# Side-chain replacements in a minibinder against a DUF2442 protein

The target was a DUF2442 domain-containing protein from Betaproteobacteria.

Target sequence: MTHQSRFITEARHLGDYRVWLRFDDGRQGIVDLADELWGEDLEMLRDRDIFSNWQLDPGLATLTWDHGIAFDPEDLYERTVSCH

Starting binder: QSIEERIREYKERYRRMMERVEEFRRNTGSSSLRRMYERMIDRWREMLPELEELEEEEERRERRRQ

The two are predicted to dock like this:
């Protein structure tokens, strides 16, 4: 069982659909969401103006957008490529 | 801050997180997002009994030390 309470502590938009993330275990890196923005509500995030308005929700400690869209931080953790 | 206080804070945080994601779940028309939110809520709900056991175990340790 992976950790069930990954918390994102810092996030920075790098352009396009890439976001740099730091997690509470100290891991940091880049997630690229370009291939994940398909289907119903997620497809709207392919509009870069909409995507760029993400927020790091302080209560959920994950990426959220207006209109009730939030990503599971475990999914983000698995997709993050570590930076050096 | 005591170990019991830290556990209590985590329990409260998980409860608030579940309440907030439940709002997301109720407000989405997307079945794929709804399923993701259900997984998040279920995962966090399973954490609560584990934290309760740790809290009780820590209370027993505290009694033995007194």
């Amino acid at each position: 069982m992976t950790h069930q309470s990954r918390f994102i502590t810092e996030a920075r938009h790098l352009g396009d659909y890439r976001v740099w993330l730091r997690f509470d275990d100290g891991r940091q890196g880049i997630v690229d969401l370009a291939d994940e923005l398909w289907g119903e509500d997620l497809e709207m995030l392919r509009d870069r103006d909409i995507f760029s308005n993400w927020q790091l929700d302080p209560g959920l400690a994950t990426l959220t957008w207006d209109h009730g869209i939030a990503f599971d931080p475990e999914d983000l953790y698995e997709r993050t490529v570590s930076c050096h | 801050q005591s170990i019991e206080e830290r556990i209590r804070e985590y329990k409260e945080r998980y409860r608030r997180m579940m309440e907030r994601v439940e709002e997301f779940r109720r407000n989405t028309g997307s079945s794929s997002l709804r399923r993701m939110y259900e997984r998040m809520i279920d995962r966090w709900r399973e954490m609560l009994p584990e934290l309760e056991e740790l809290e009780e175990e820590e209370e027993r340790r505290e009694r033995r030390r007194q």

All structures and outcomes here were model predictions, and experiments might show something different.

## F to R at position 24, L to F at position 33

This mutant ranked far worse than the starting design and could not be placed reliably on the target. In the binder's first helix, F24 had packed against target L60, T64, G68, I69 and A70, while L33 in the second helix met target D41 and L42. A charge probably suited that largely nonpolar patch poorly, though the bulkier F33 may have contributed.

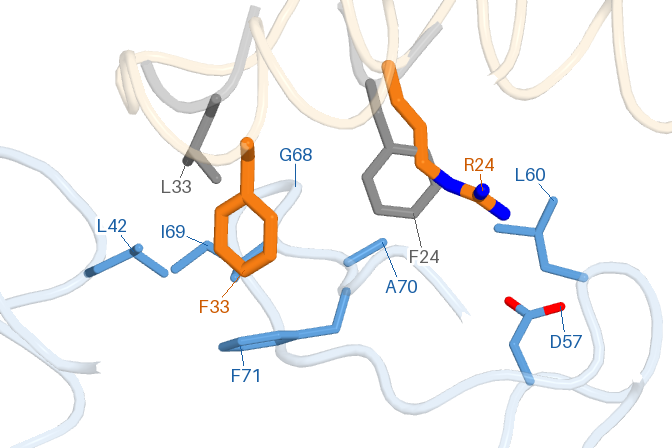
Replacements at 24 and 33 overlaid on the earlier pose near target L42, L60 and I69, with old side chains gray, new ones orange and target residues blue. Only one of the repeated predictions is pictured each time, with dashes for its possible hydrogen bonds; some don't hold up in repeat predictions, and the text doesn't count them.

## R to K at position 39, M to N at position 47

The pair ranked worse than the start. On the second helix, R39 had grazed target D75, whereas K39 found no lasting partner. M47 had rested on target Q4, but the shorter N47 only brushed target H3. Either loss could have mattered.

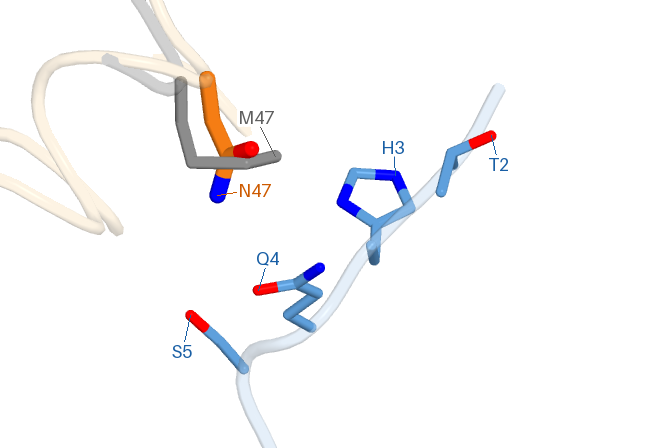
M to N at position 47, beside target H3 and Q4.

## F to K at position 24, R to Q at position 43

Against the unchanged incumbent, this mutant ranked far worse, and its placement was uncertain. It gave up both the F24 ring and the charge with which binder R43 had formed a salt bridge to target D72, so the two costs could not be separated.

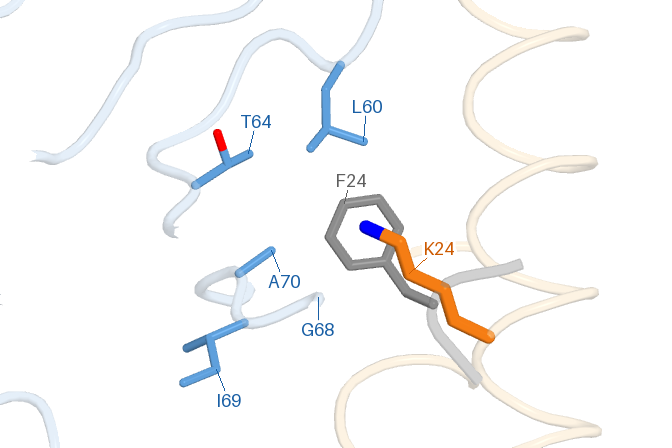
F to K at position 24, near target L60, T64 and I69.

## R to A at position 13, F to G at position 24

These replacements also ranked far worse, yielding no dependable binding mode. Binder R13 had lain against target F7. Alanine shortened that reach, while glycine left no side chain for the patch around target L60 and may have loosened the first helix.

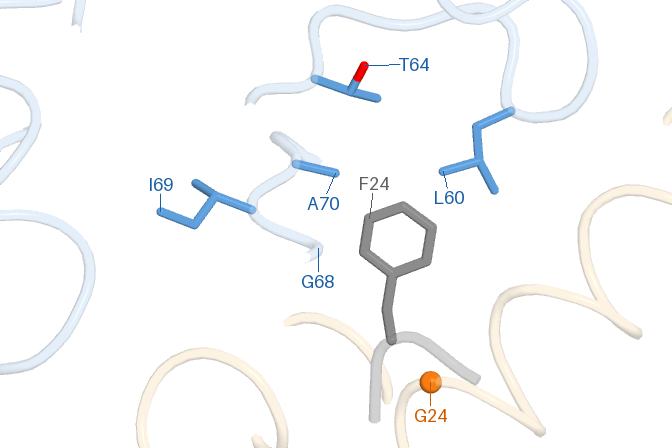
F to G at position 24, facing target L60, G68 and A70.

## M to A at position 17, M to Q at position 36

The mutant ranked better and became the incumbent. Binder A17 kept methionine's contact with target F7 but lost L60. On the second helix, M36 had packed against target F71 and D72; Q36 stayed against D72 and hydrogen-bonded to the target's A70 backbone. Binder Y10 and Y14 also gained contact with target H3. An amide plausibly suited the exposed strand edge, although the smaller residue at 17 may have helped too.

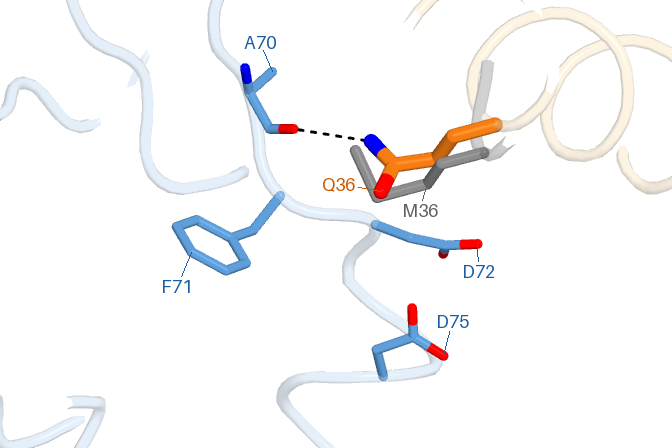
M to Q at position 36, alongside target A70, F71 and D72.

## Y to E at position 14, F to M at position 24

Compared with the new incumbent, this one ranked far worse and lacked a credible fit. Binder Y14 had hydrogen-bonded to target H3 and packed against H3, S5 and F7. Methionine kept position 24 nonpolar, so the ring's shape may have mattered there, but losing Y14 could also explain the drop.

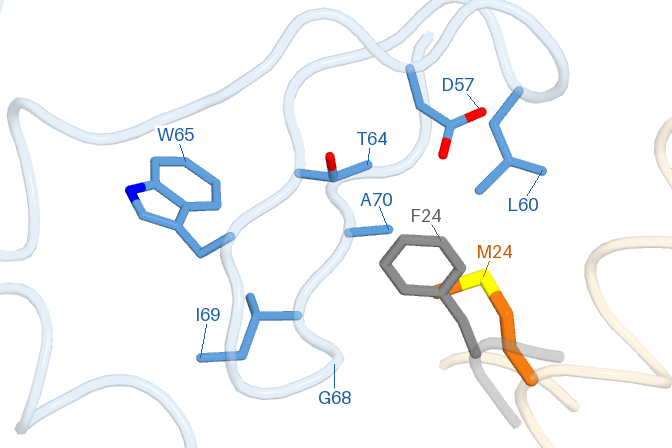
F to M at position 24, among target L60, T64 and I69.

## V to R at position 21, M to N at position 47

This combination ranked far worse, with no trustworthy complex. Binder V21 had sat against target L60, where a long, charged arginine was probably hard to accommodate. Binder M47 only skimmed target H3 in the incumbent, though N47 had appeared in an earlier setback.

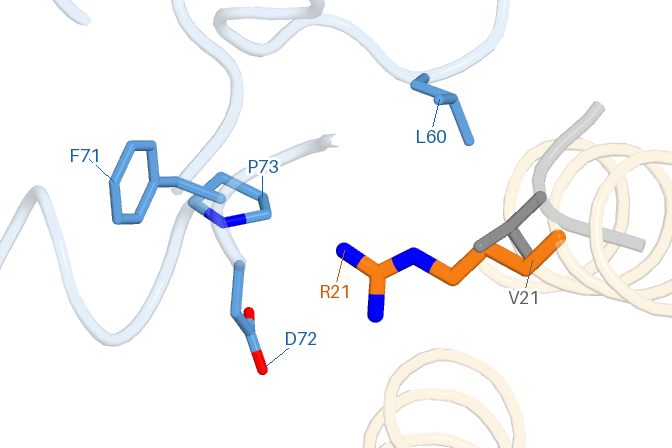
V to R at position 21, near target L60 and P73.

## L to Y at position 33, Y to W at position 37

The mutant ranked far worse and could not be positioned with confidence. Binder L33 had touched target D41 and I69, and binder Y37 had hydrogen-bonded to the target backbone at G68 and A70. Tryptophan lacks tyrosine's hydroxyl, and two larger side chains a turn apart may have crowded the strand.

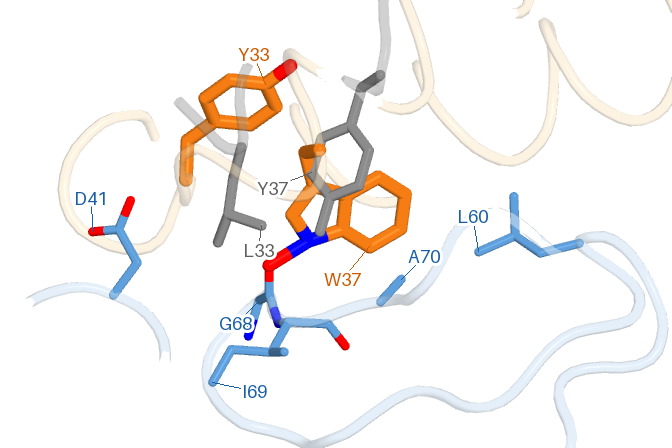
Y to W at position 37 and L to Y at position 33, by target D41, G68 and A70.

## S to T at position 2, W to Y at position 44

The result ranked about level with the incumbent, which stayed. Binder position 2 made no lasting contact in either form. Binder W44 had packed against target F7, L60 and P73, whereas Y44 met target S5, and the first helix lost some packing on target H3 and F7. The contacts did not explain why this cost so little.

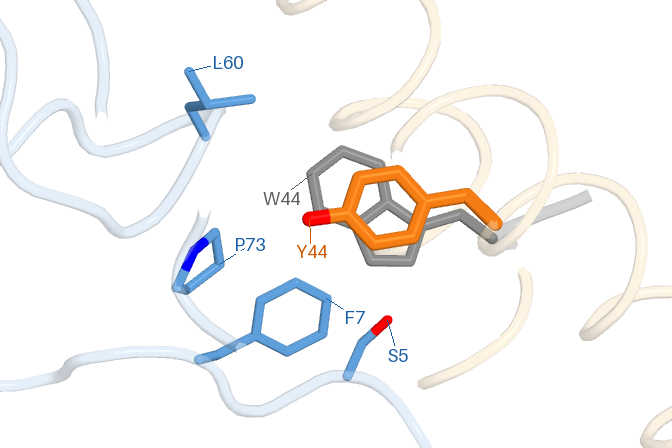
W to Y at position 44, with target S5, F7, L60 and P73.

## R to Q at position 13, M to H at position 40

Together these ranked far worse, leaving the binder's placement unresolved. Its R13 had packed against target F7 and formed a salt bridge with D24, while its M40 lay on target D72. A rigid, polar histidine may have fitted less easily than flexible methionine, but neither replacement was tested alone.

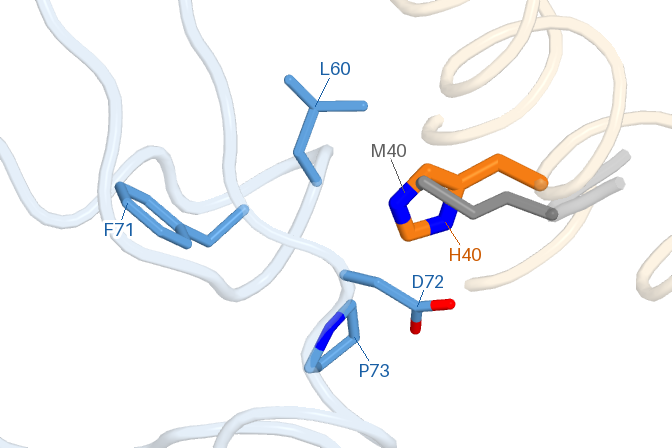
M to H at position 40, near target L60 and D72.

## R to M at position 13, V to A at position 21

This mutant ranked better, and both replacements were carried forward. Binder M13 kept the packing on target F7 without the salt bridge to D24, so that bridge appeared dispensable. Binder A21 only grazed target L60, where valine had packed. Elsewhere, binder M40 reached target L60 and binder R16 reached target G59, while binder Y14 lost its packing on target H3. Methionine may have suited the aromatic F7, or alanine may have let the helices settle closer.

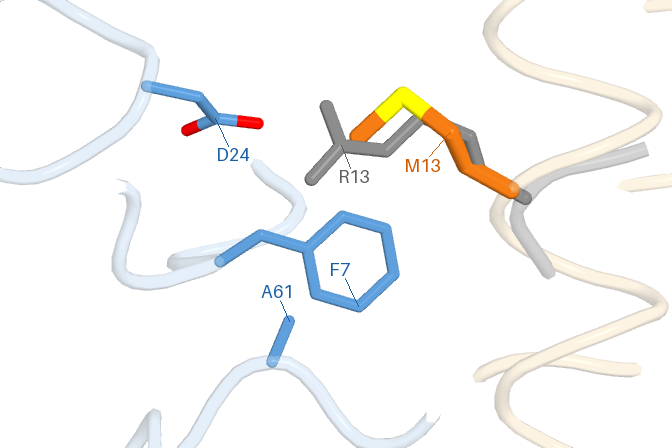
R to M at position 13, beside target F7 and D24.

## L to N at position 33, Q to Y at position 36

Set against the updated incumbent, the pair ranked far worse and gave no convincing arrangement. Asparagine put a polar group where leucine had met target D41 and I69, and tyrosine removed the amide that bonded to the target's A70 backbone. Either could have unsettled the second helix.

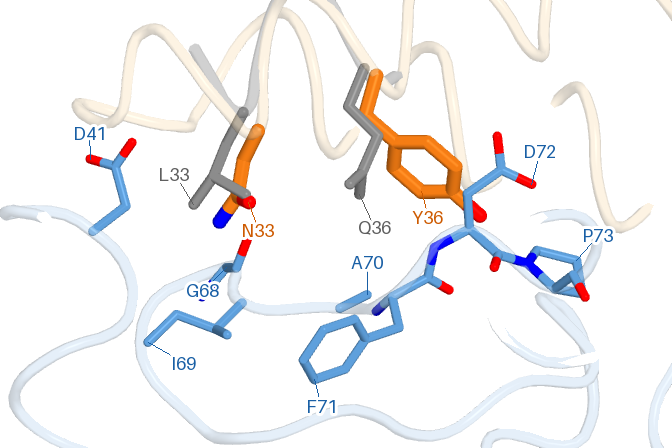
Replacements at 33 and 36 overlaid on the earlier pose, near target D41, I69 and A70.

## Y to D at position 14, M to E at position 47

The ranking was essentially unchanged, and the incumbent was kept. Binder D14 traded tyrosine's packing on target S5 and F7 for a hydrogen bond to H3. Where methionine had barely reached the target, E47 hydrogen-bonded to target Q4 and S5. These gains may have offset losses, including the bond from binder Y10 to target D24.

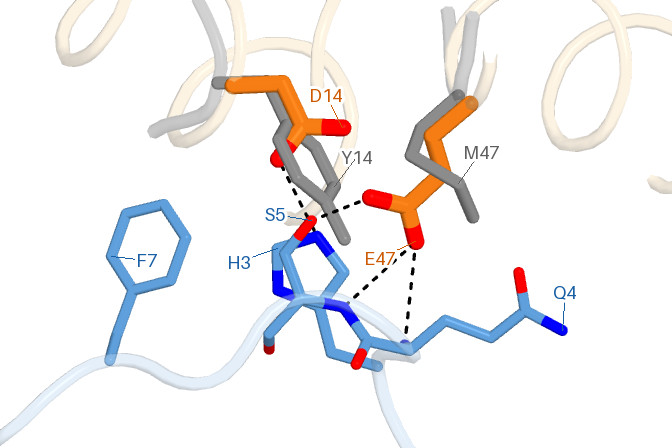
Y to D at position 14 and M to E at position 47, around target H3, Q4 and S5.

## A to F at position 17, T to Y at position 28

This mutant ranked far worse, with no reliable docking. Binder A17 had packed against target F7, and T28, in the binder's connecting loop, had lightly touched target H67 and G68. One or both sites probably lacked room for a ring.

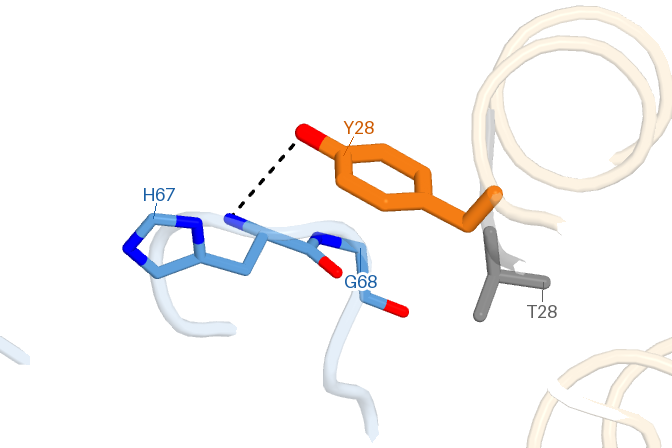
T to Y at position 28, next to target H67 and G68.

## R to K at position 20, R to E at position 43

These replacements ranked worse. Binder K20 preserved arginine's salt bridge to target D57 and its packing on D57, G59 and L60. Binder E43, however, put a negative charge beside target D72, formerly a salt-bridge partner. Repulsion seemed the likelier cause, although binder M40 also lost contact with target L60.

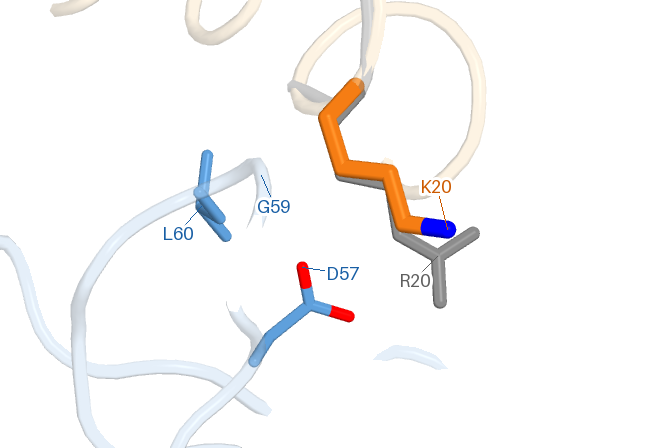
R to K at position 20, against target D57, G59 and L60.

## L to Y at position 33, E to H at position 50

The mutant ranked worse than the incumbent. Binder Y33 retained leucine's contacts with target D41 and I69, and binder H50 reached target M1 from a previously unengaged position. Binder F24 lost its packing on target I69, suggesting that the tyrosine had disturbed its neighbor.

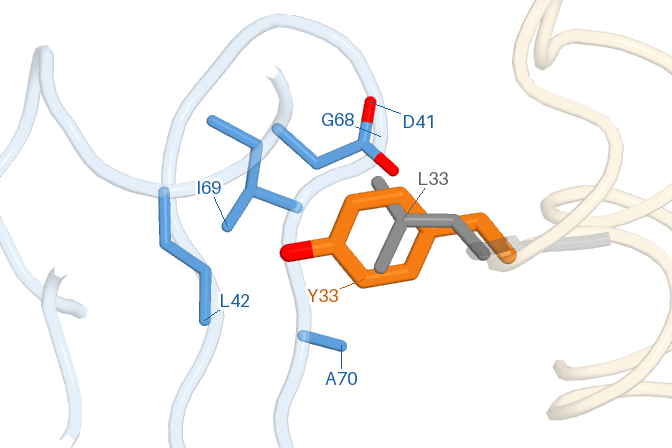
L to Y at position 33, near target D41 and I69.

## A to L at position 17, A to L at position 21

The double leucine mutant ranked far worse. Both leucines packed against target L60, and L17 still touched target F7. Yet binder Y14 lost target S5 and F7, and binder Y10 lost its hydrogen bond to target D24. The added bulk may have levered part of the first helix away.

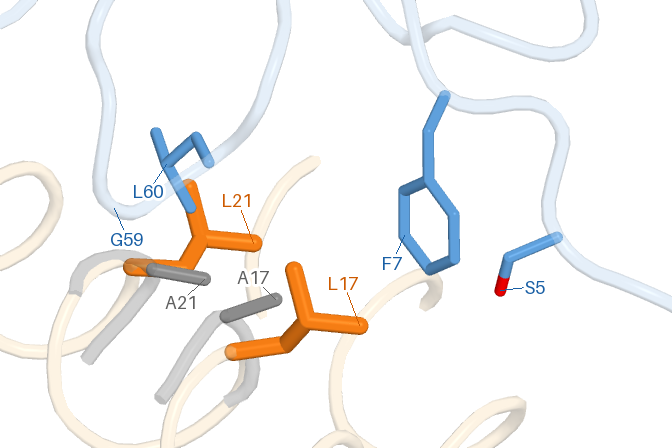
A to L at positions 17 and 21, facing target F7 and L60.

## Y to Q at position 14, R to K at position 16

This pair ranked worse. Binder Q14 stayed against target F7 and hydrogen-bonded to S5, but binder K16 scarcely reached target G59, where arginine had packed. Binder Y10 also lost its bond to target D24, and binder W44 its packing on target P73. The new bond apparently did not compensate.

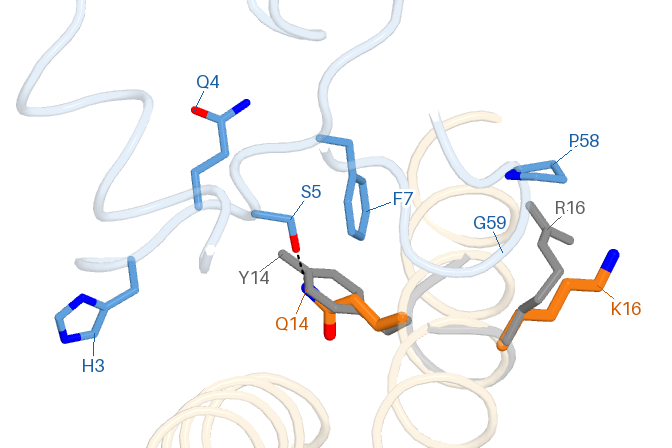
Y to Q at position 14 and R to K at position 16, near target S5, F7 and G59.

## The final design and what the predictions favored

The best design combined M to A at position 17, M to Q at position 36, R to M at position 13 and V to A at position 21. It ranked far better than the start, with a confidently predicted interface.

Final binder: QSIEERIREYKEMYRRAMERAEEFRRNTGSSSLRRQYERMIDRWREMLPELEELEEEEERRERRRQ

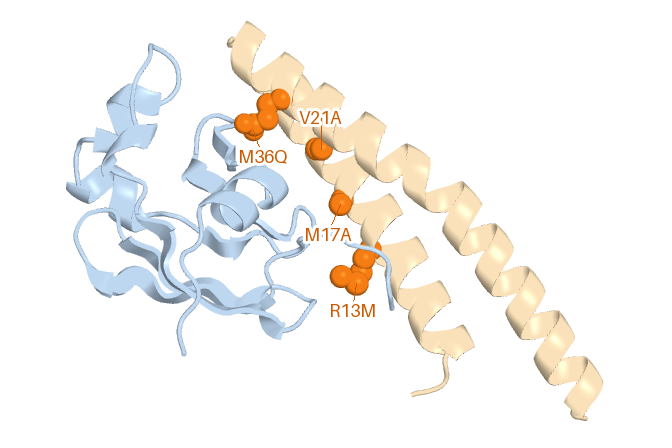
The final complex, with the target pale blue, the binder pale orange and the replaced side chains as orange spheres.

The predictions favored a binder with F24 on the patch formed by target L60, T64 and G68 to A70. Every mutant lacking that ring ranked far worse, although each carried a second replacement. Nearby, they favored L33 against target D41 and I69, with Q36 and Y37 hydrogen-bonding to the target backbone. Binder M13, M40 and W44 supplied nonpolar packing around target F7 and L60, and positive residues at binder positions 20 and 43 paired with target D57 and D72.

Small side chains were preferred at binder positions 17 and 21, whereas 14, 44 and 47 tolerated some alternatives. On the evidence of these paired replacements, the things to avoid were bulk at 17 and 21, aromatic residues at 33, loss of the backbone hydrogen bonds, and a negative charge facing target D72.